The target was a peptidoglycan endopeptidase from Sphingomonadaceae: MTEIVVAARALVGVRFRLHGRDPAHGLDCIGLVALALGRTAPGGYGLRGGDPARVAAALAEAGLVAAPAQDPQPGDILLMRPGAAQLHLGVRTATGLIHADAALGRVVERPGPIPWEVIGSWRRLF

The starting antibody Fv, numbered sequentially along each chain, was: VH: EVQLVQSGAEVKKPGSSVKVSCKASGGSLSNHAISWVRQAPGQGLEWMGAIAPELATPNYAQKFQGRVTITADESTSTAYMELSSLRSEDTAVYYCARYPLYEDGFDYWGQGTLVTVSS VL: NFMLTQPHSVSESPGKTVTISCTRSSGSIRSADVQWYQQRPGSAPTTVIYENSKRPSGVPDRFSGSIDSSSNSASLTISGLKTEDEADYYCQSIDVTASQMIFGGGTKLTVL

The two are predicted to dock like this:
């Protein structure tokens, strides 16, 4: 049980808001991950269509290292590609994923296999 | 003012598929999510799934997983719901509903599309 | 998934007040917002309450929504009942641990 998963799970049920960074008014996937990592303002690395390198740089700056796909762990930050030009972030759990779900309008826990292509994952080692 | 205009009624045979459209008139699907809900005759509302077109993230009701596909085309401001392997129990009015992701707001509903499945 | 249970029907006279309940079977009613929809015969649903208690513009202030944690329920209250309020009413919420949208079974309101 990592601090990241505990923090993310405390945000389940929070309203989705595009560009949202504040749980009281809503979160998007960037806002969720930032809060799960204990950070307050990730605005300098907003998601742009098709730029995984910028996300990787922001996660490295946050102190995370790339994690191997063959050794998934709860608390890993997943970068996913749900569409050809779309990127999405989430927090891996033991049973699935916590993410800001725009289609449902909420931060949710989604049990089962990760539903989208995972193009990278990051881990906090300490 | 945005209106959601759905495609016309359809009569289908068992085992076939239906694709219902939902067009946003006077607005766009950018920064919105679309939910699909059906209502069998004399019955309540039943959620089928939803999509956030800008983020390409569909979510499906467990009951319809494997039979339903929800898509959207932002260039035409149109969302689609396709239901395959139709049975008589799929006879229903199919509604789309749109809500904003960018700001506070509530659902707007389309007029509904009757799909009749009969042999 | 949880269920949202509504009374099958309620009736009341014009000018009176009616309350329609929506009870969640498991997990907290406060874990996600509750919406309420009105559906008149032959028509599409329209939103009368969203985010537990907010009214869309154009919805009369005699419609109100509330949440009661002790009974794990939401309520739609309609005061000053009018014959035009005769409709089916549905509550809706989200199962945030299963990623599913949930509707109540619906309540037929008759205005006598």
């Amino acid at each position: 049980m990592t601090e990241i998963v505990v923090a993310a799970r405390a945000l389940v049920g929070v309203r989705f808001r595009l560009h949202g960074r504040d749980p009281a008014h809503g979160l998007d996937c960037i806002g969720l991950v930032a809060l799960a990592l204990g950070r307050t303002a990730p605005g300098g690395y907003g998601l742009r269509g098709g730029d995984p390198a910028r996300v990787a740089a922001a996660l490295a700056e946050a102190g995370l290292v790339a994690a191997p796909a063959q050794d998934p762990q709860p608390g890993d930050i997943l970068l996913m590609r749900p569409g050809a030009a779309q990127l999405h972030l989430g927090v891996r759990t033991a049973t699935g994923l916590i993410h800001a779900d725009a289609a449902l309008g909420r931060v949710v826990e989604r049990p089962g296999p990760i539903p989208w292509e995972v193009i990278g994952s990051w881990r906090r080692l300490f | 003012e945005v209106q959601l205009v759905q495609s016309g009624a359809e009569v289908k045979k068992p085992g076939s598929s239906v694709k219902v459209s939902c067009k946003a008139s006077g607005g766009s699907l950018s920064n919105h999510a679309i939910s699909w809900v059906r209502q069998a005759p004399g019955q309540g509302l039943e959620w089928m799934g939803a999509i956030a077109p800008e983020l390409a993230t569909p979510n499906y009701a467990q009951k319809f997983q494997g039979r339903v596909t929800i898509t959207a085309d932002e260039s035409t401001s149109t969302a689609y719901m396709e239901l395959s392997s139709l049975r008589s129990e799929d006879t229903a009015v199919y509604y789309c509903a749109r809500y904003p992701l960018y700001e506070d707001g509530f659902d707007y509903w389309g007029q509904g599309t009757l799909v009749t499945v009969s042999s | 998934n949880f269920m949202l249970t509504q009374p099958h029907s309620v009736s009341e006279s014009p000018g009176k007040t009616v309350t329609i309940s929506c009870t969640r079977s498991s997990g907290s009613i406060r874990s996600a917002d509750v919406q309420w929809y009105q559906q008149r015969p032959g028509s599409a649903p329209t939103t009368v309450i969203y985010e537990n208690s907010k009214r869309p513009s154009g919805v009369p202030d005699r419609f109100s929504g509330s949440i009661d944690s002790s009974s794990n329920s939401a309520s739609l209250t309609i005061s000053g009942l009018k014959t035009e309020d005769e409709a089916d009413y549905y509550c809706q919420s989200i199962d945030v641990t299963a990623s599913q949208m949930i509707f109540g079974g619906g309540t037929k309101l008759t205005v006598l």

Every structure and binding effect described here was predicted by computation, not measured.

We begin with heavy L55T, in CDR-H2, where the leucine only grazed target F16, P82, Q86 and A102. The modelled interface improved, and this mutant became the parent. The threonine settled against target A102, suggesting that a compact side chain fitted better here. CDR-H3 contacts shifted too, with heavy D104 moving its salt bridge from target R17 to R15, so the benefit may not have been purely local.

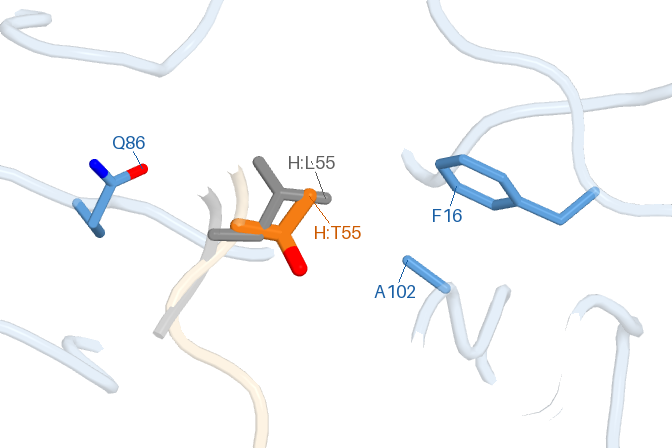
Heavy L55T is shown near target F16, Q86 and A102, with the old side chain gray, the new one orange and target residues blue. In every panel, a dashed line is a polar contact in that particular model; the discussion ignores those that don't recur across predictions.

In the same loop, heavy T57Q replaced a threonine that rested on target P82 and W116. Predicted binding was about the same, and the parent stayed. The glutamine lay against target H88 and W116, apparently exchanging one contact for another of similar worth.

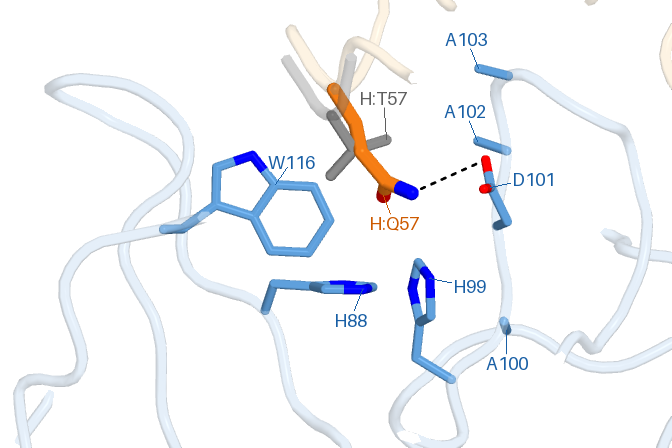
Heavy T57Q is shown with target residues including H88, D101 and W116.

Heavy P58T changed the neighbouring proline, which had only slight contact with target R110 and W116. This mutant was a better predicted binder and took over as parent. The threonine's backbone hydrogen-bonded to target R110, while heavy E54 gained a salt bridge to target R48. Proline restricts the backbone, so removing it may have let the loop sit more favorably.

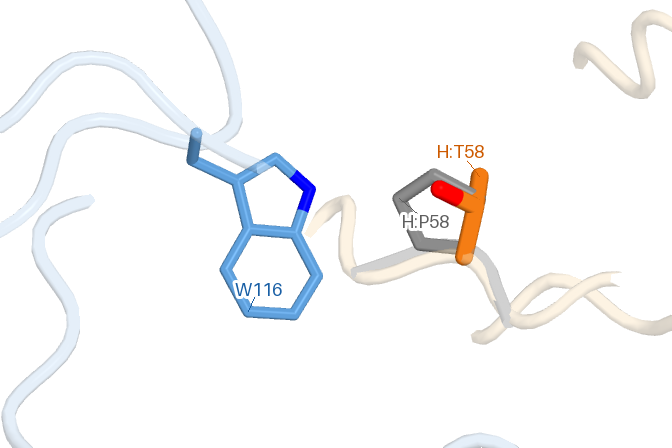
Heavy P58T is shown beside target W116.

Next came heavy E54D. Besides its salt bridge, this CDR-H2 glutamate packed against target L18 and R48, and its backbone hydrogen-bonded to target Q86. The change was predicted to impair binding severely and was dropped. No reliable pose emerged, so there were no new contacts to inspect. Aspartate keeps the charge but is one methylene shorter, and it may have offered too little reach and nonpolar surface for target L18.

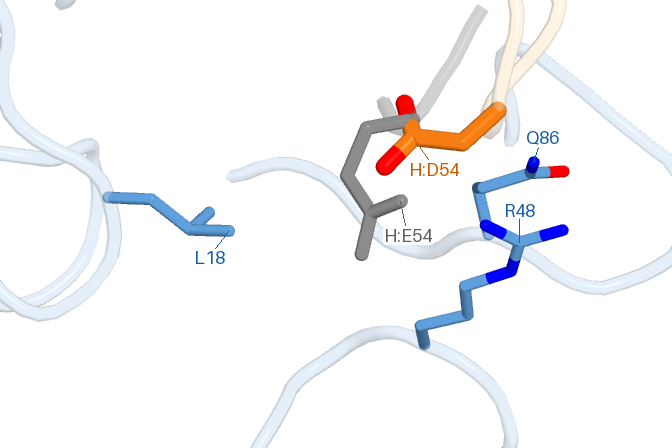
Heavy E54D is laid onto the parent's pose, near target L18, R48 and Q86.

Heavy A52E, also in CDR-H2, replaced an alanine that sat against target A102 and A103. The modelled interface deteriorated sharply, so the alanine stayed. The glutamate touched the same residues, but heavy E54, T55 and A56 lost their packing against target L18, A102 and Q86, respectively. A long, charged side chain probably did not fit this snug, nonpolar spot and disturbed the loop around it.

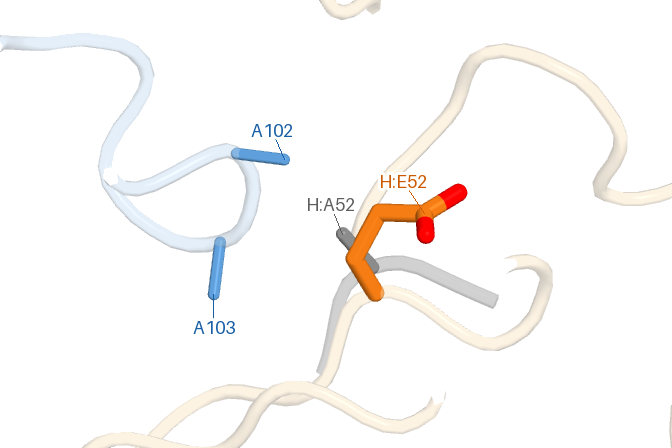
Heavy A52E is shown against target A102 and A103.

Over in CDR-H3, heavy Y99R exchanged a tyrosine that leaned on target L104 and G105. The change was predicted to improve binding and was carried forward. The arginine hydrogen-bonded to the backbone of target A102 and A103. Its flexible chain ends in a group rich in hydrogen-bond donors, which likely suited the carbonyl oxygens of this target loop.

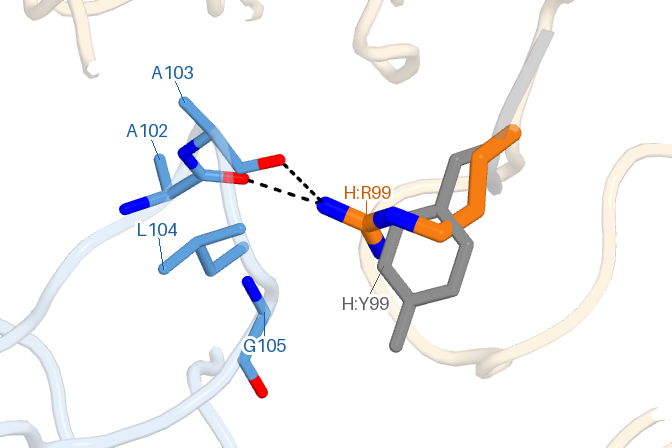
Heavy Y99R is shown with target A102, A103, L104 and G105.

Back in CDR-H2, heavy N59Y replaced an asparagine that hydrogen-bonded to target D101 and touched target L104. The result was a far poorer predicted binder, and the parent was kept. The tyrosine contacted target H99, D101, L104 and R110, but lacked the asparagine's hydrogen bond. Although heavy T57 picked up a bond to target D101, heavy A50 came away from target A103, and light M101 from target L104. The ring seems to have made its contacts by crowding a region that already fitted.

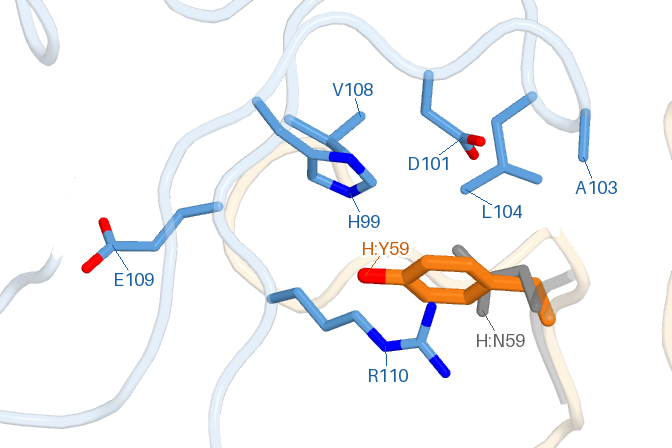
Heavy N59Y is shown among target residues including H99, D101, L104 and R110.

Light A98H, in CDR-L3, changed an alanine that scarcely reached target E109 and P111. The modelled interface was essentially unaffected, and the change was not kept. The histidine only skimmed the same residues, so this position probably lay too near the rim for its extra bulk to count.

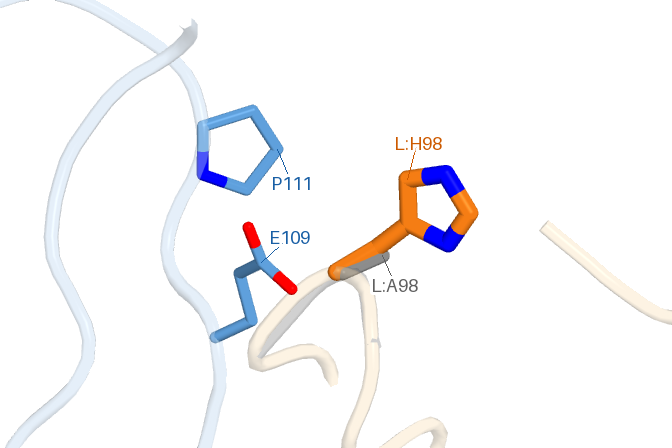
Light A98H is shown near target E109 and P111.

Heavy A50M lengthened a CDR-H2 side chain that touched target A103. Predicted binding held level, leaving the parent in place. The methionine still met target A103, though heavy W47 and light V96 lost some packing. Being flexible and uncharged, it was presumably accommodated without adding anything useful.

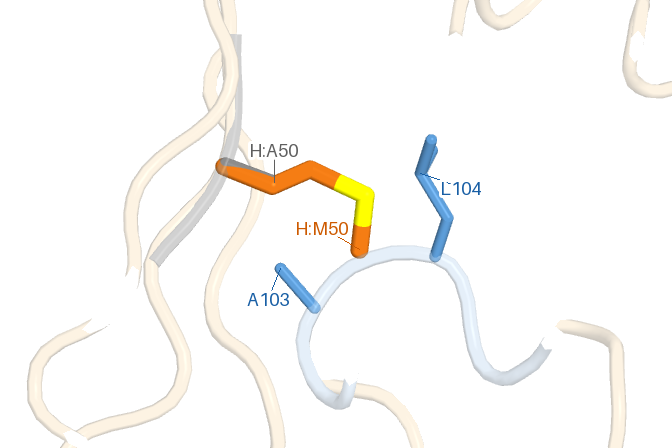
Heavy A50M is shown with target A103 and L104.

Light S99A removed a hydroxyl from CDR-L3. The serine lay against target V108 and R110, and hydrogen-bonded to the backbone of target E109 through both its side chain and its own backbone. The mutant was a comparable predicted binder and was not adopted. The alanine kept the packing without those bonds, which suggested that they contributed little net benefit.

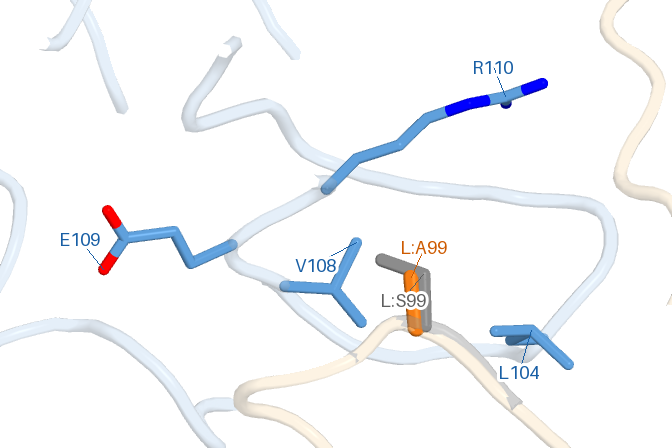
Light S99A is shown with target L104, V108, E109 and R110.

Light S99G took the whole side chain from that same serine, with its contacts along target V108, E109 and R110. The predicted effect was negligible, and the parent again stood. The glycine kept the backbone bond to target E109 but gave up the packing, while heavy T58 and N59 gained contacts with target W116 and R110, respectively. Taken with the alanine, this implied that the serine side chain was dispensable.

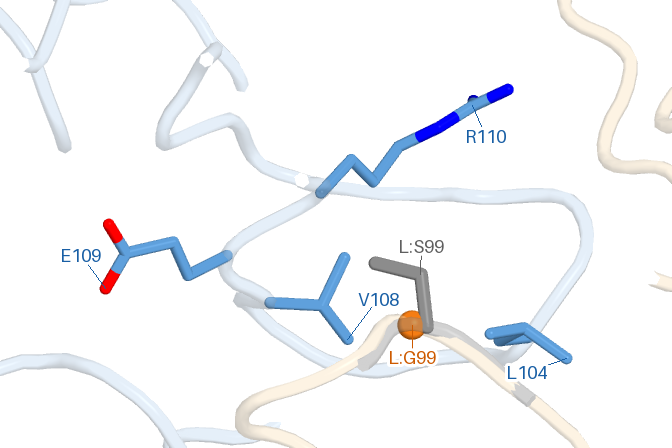
Light S99G is shown beside target L104, V108, E109 and R110.

In CDR-H3, heavy Y102D replaced a tyrosine that lay against target R17. This was a much poorer predicted binder and was set aside. It could not be placed on the target with confidence, so any explanation is tentative. An aromatic ring gives arginine a broad surface to rest on, and a short carboxylate apparently could not substitute, despite its complementary charge.

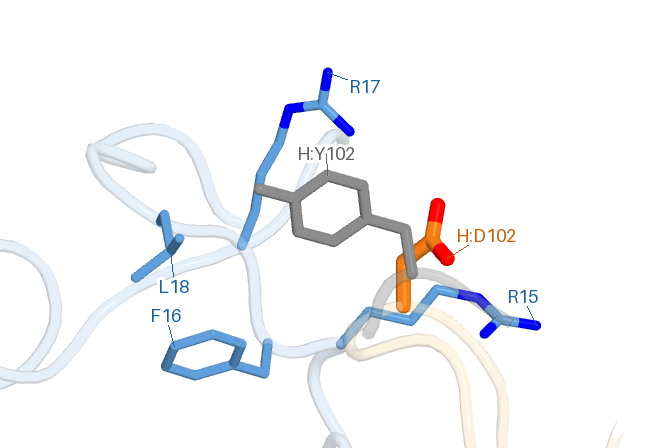
Heavy Y102D is laid onto the parent's pose, near target R15, F16, R17 and L18.

Heavy E54Y returned to the glutamate that touched target L18, paired with target R48 and bonded through its backbone to target Q86. The modelled interface neither improved nor deteriorated appreciably, and the glutamate was retained. The tyrosine packed against target L18 and R48, with its backbone hydrogen-bonding to target R48 and Q86. The salt bridge therefore looked replaceable.

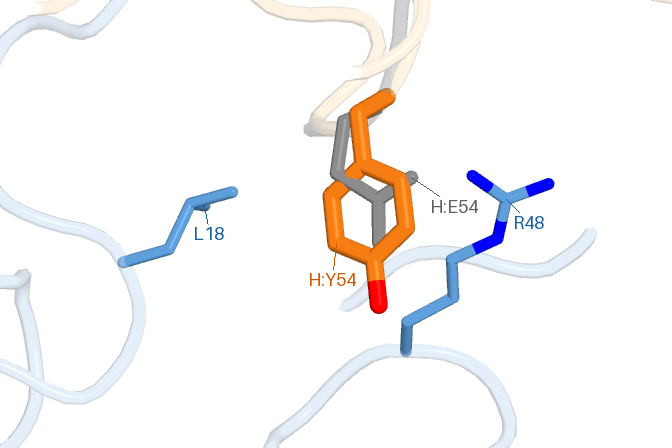
Heavy E54Y is shown with target L18 and R48.

Heavy D104Y changed a CDR-H3 aspartate that formed salt bridges with target R15 and R106. Binding was predicted to stay much as it was, so the parent remained. The tyrosine packed against both arginines and target G105, and hydrogen-bonded to that glycine's backbone. These contacts plausibly made up for the lost charge pairing.

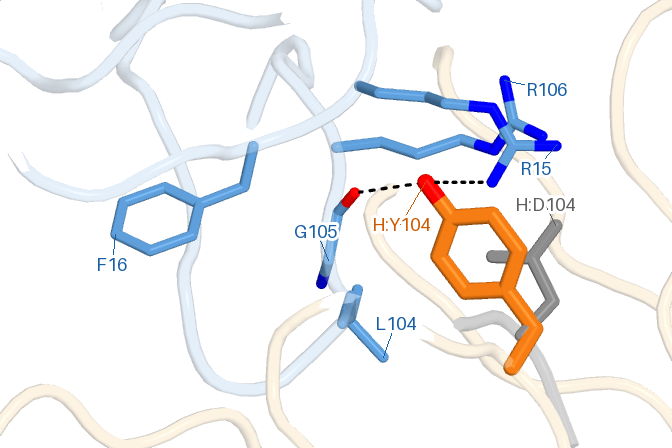
Heavy D104Y is shown with target residues including R15, G105 and R106.

Heavy E54I put a branched hydrocarbon in place of the glutamate that engaged target L18, R48 and Q86. The mutant roughly matched the parent as a predicted binder and did not replace it. The isoleucine had no salt bridge, yet kept the contact with target L18 and the backbone bond to target Q86. Glutamate, tyrosine and isoleucine all shared those features, which supported the idea that aspartate had lacked the necessary packing.

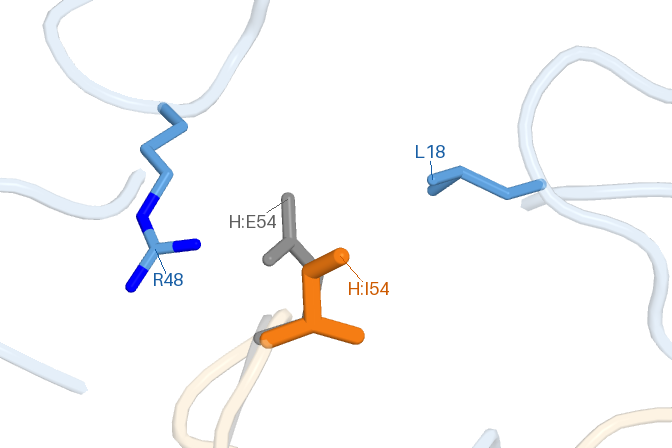
Heavy E54I is shown beside target L18 and R48.

Light I94V trimmed a CDR-L3 isoleucine that rested on target L104. This made little difference to predicted binding, and the isoleucine stayed. The valine only brushed that leucine, perhaps at little cost because heavy W47, heavy N59 and light M101 also surrounded it.

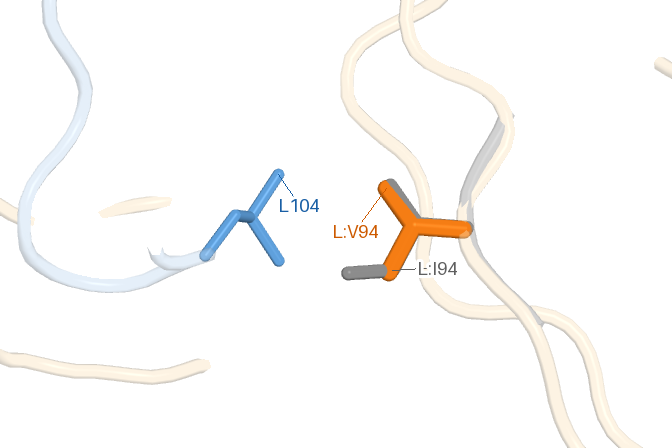
Light I94V is shown next to target L104.

Light V96Y, in the same loop, replaced a valine nestled among target V12, G13, R106 and V108, with a backbone hydrogen bond to target E109. The modelled interface came out about even, and the change was not carried forward. The tyrosine lost target V12, kept the other contacts and added a hydrogen bond to target R106. Gains and losses, here and elsewhere, appeared to cancel.

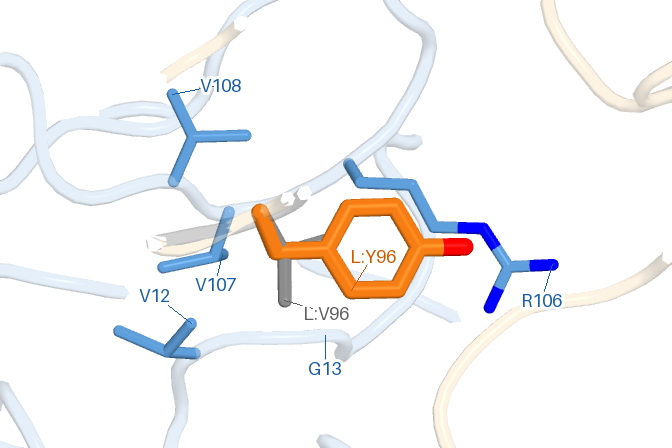
Light V96Y is shown with target V12, G13, R106, V107 and V108.

The best design overall carried heavy L55T+P58T+Y99R. It was a far better predicted binder than the start, with a confidently modelled interface, and its sequence was: VH: EVQLVQSGAEVKKPGSSVKVSCKASGGSLSNHAISWVRQAPGQGLEWMGAIAPETATTNYAQKFQGRVTITADESTSTAYMELSSLRSEDTAVYYCARRPLYEDGFDYWGQGTLVTVSS VL: NFMLTQPHSVSESPGKTVTISCTRSSGSIRSADVQWYQQRPGSAPTTVIYENSKRPSGVPDRFSGSIDSSSNSASLTISGLKTEDEADYYCQSIDVTASQMIFGGGTKLTVL

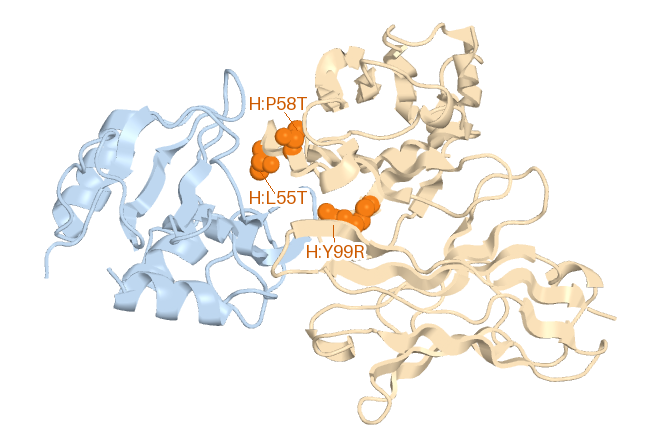
The whole final complex is shown with the target pale blue, the binder pale orange and the side chains of heavy L55T+P58T+Y99R as orange spheres.

So what did this target want from a binder? The predictions favored a close fit around target D101 to G105. That meant a small alanine at heavy 52, a compact threonine at heavy 55, a hydrogen-bonding asparagine at heavy 59, and an arginine at heavy 99 to reach the target backbone. They also favored threonine over proline at heavy 58, where the backbone met target R110.

Around that core, the preferred side chains were one able to pack against target L18 at heavy 54, charged or not, and a tyrosine at heavy 102 against target R17. Heavy D104, light D33 and light E51 supplied acidic partners for the patch formed by target R15 and R106, although tyrosine served about as well at heavy 104. CDR-L3 ran along target V108 to R110 and tolerated every change tried there.

The changes to avoid, by these predictions, were a long acidic residue at heavy 52, a bulky ring at heavy 59, and aspartate at heavy 54 or 102. Even beside the target's arginines, fit seemed to matter more than opposite charge.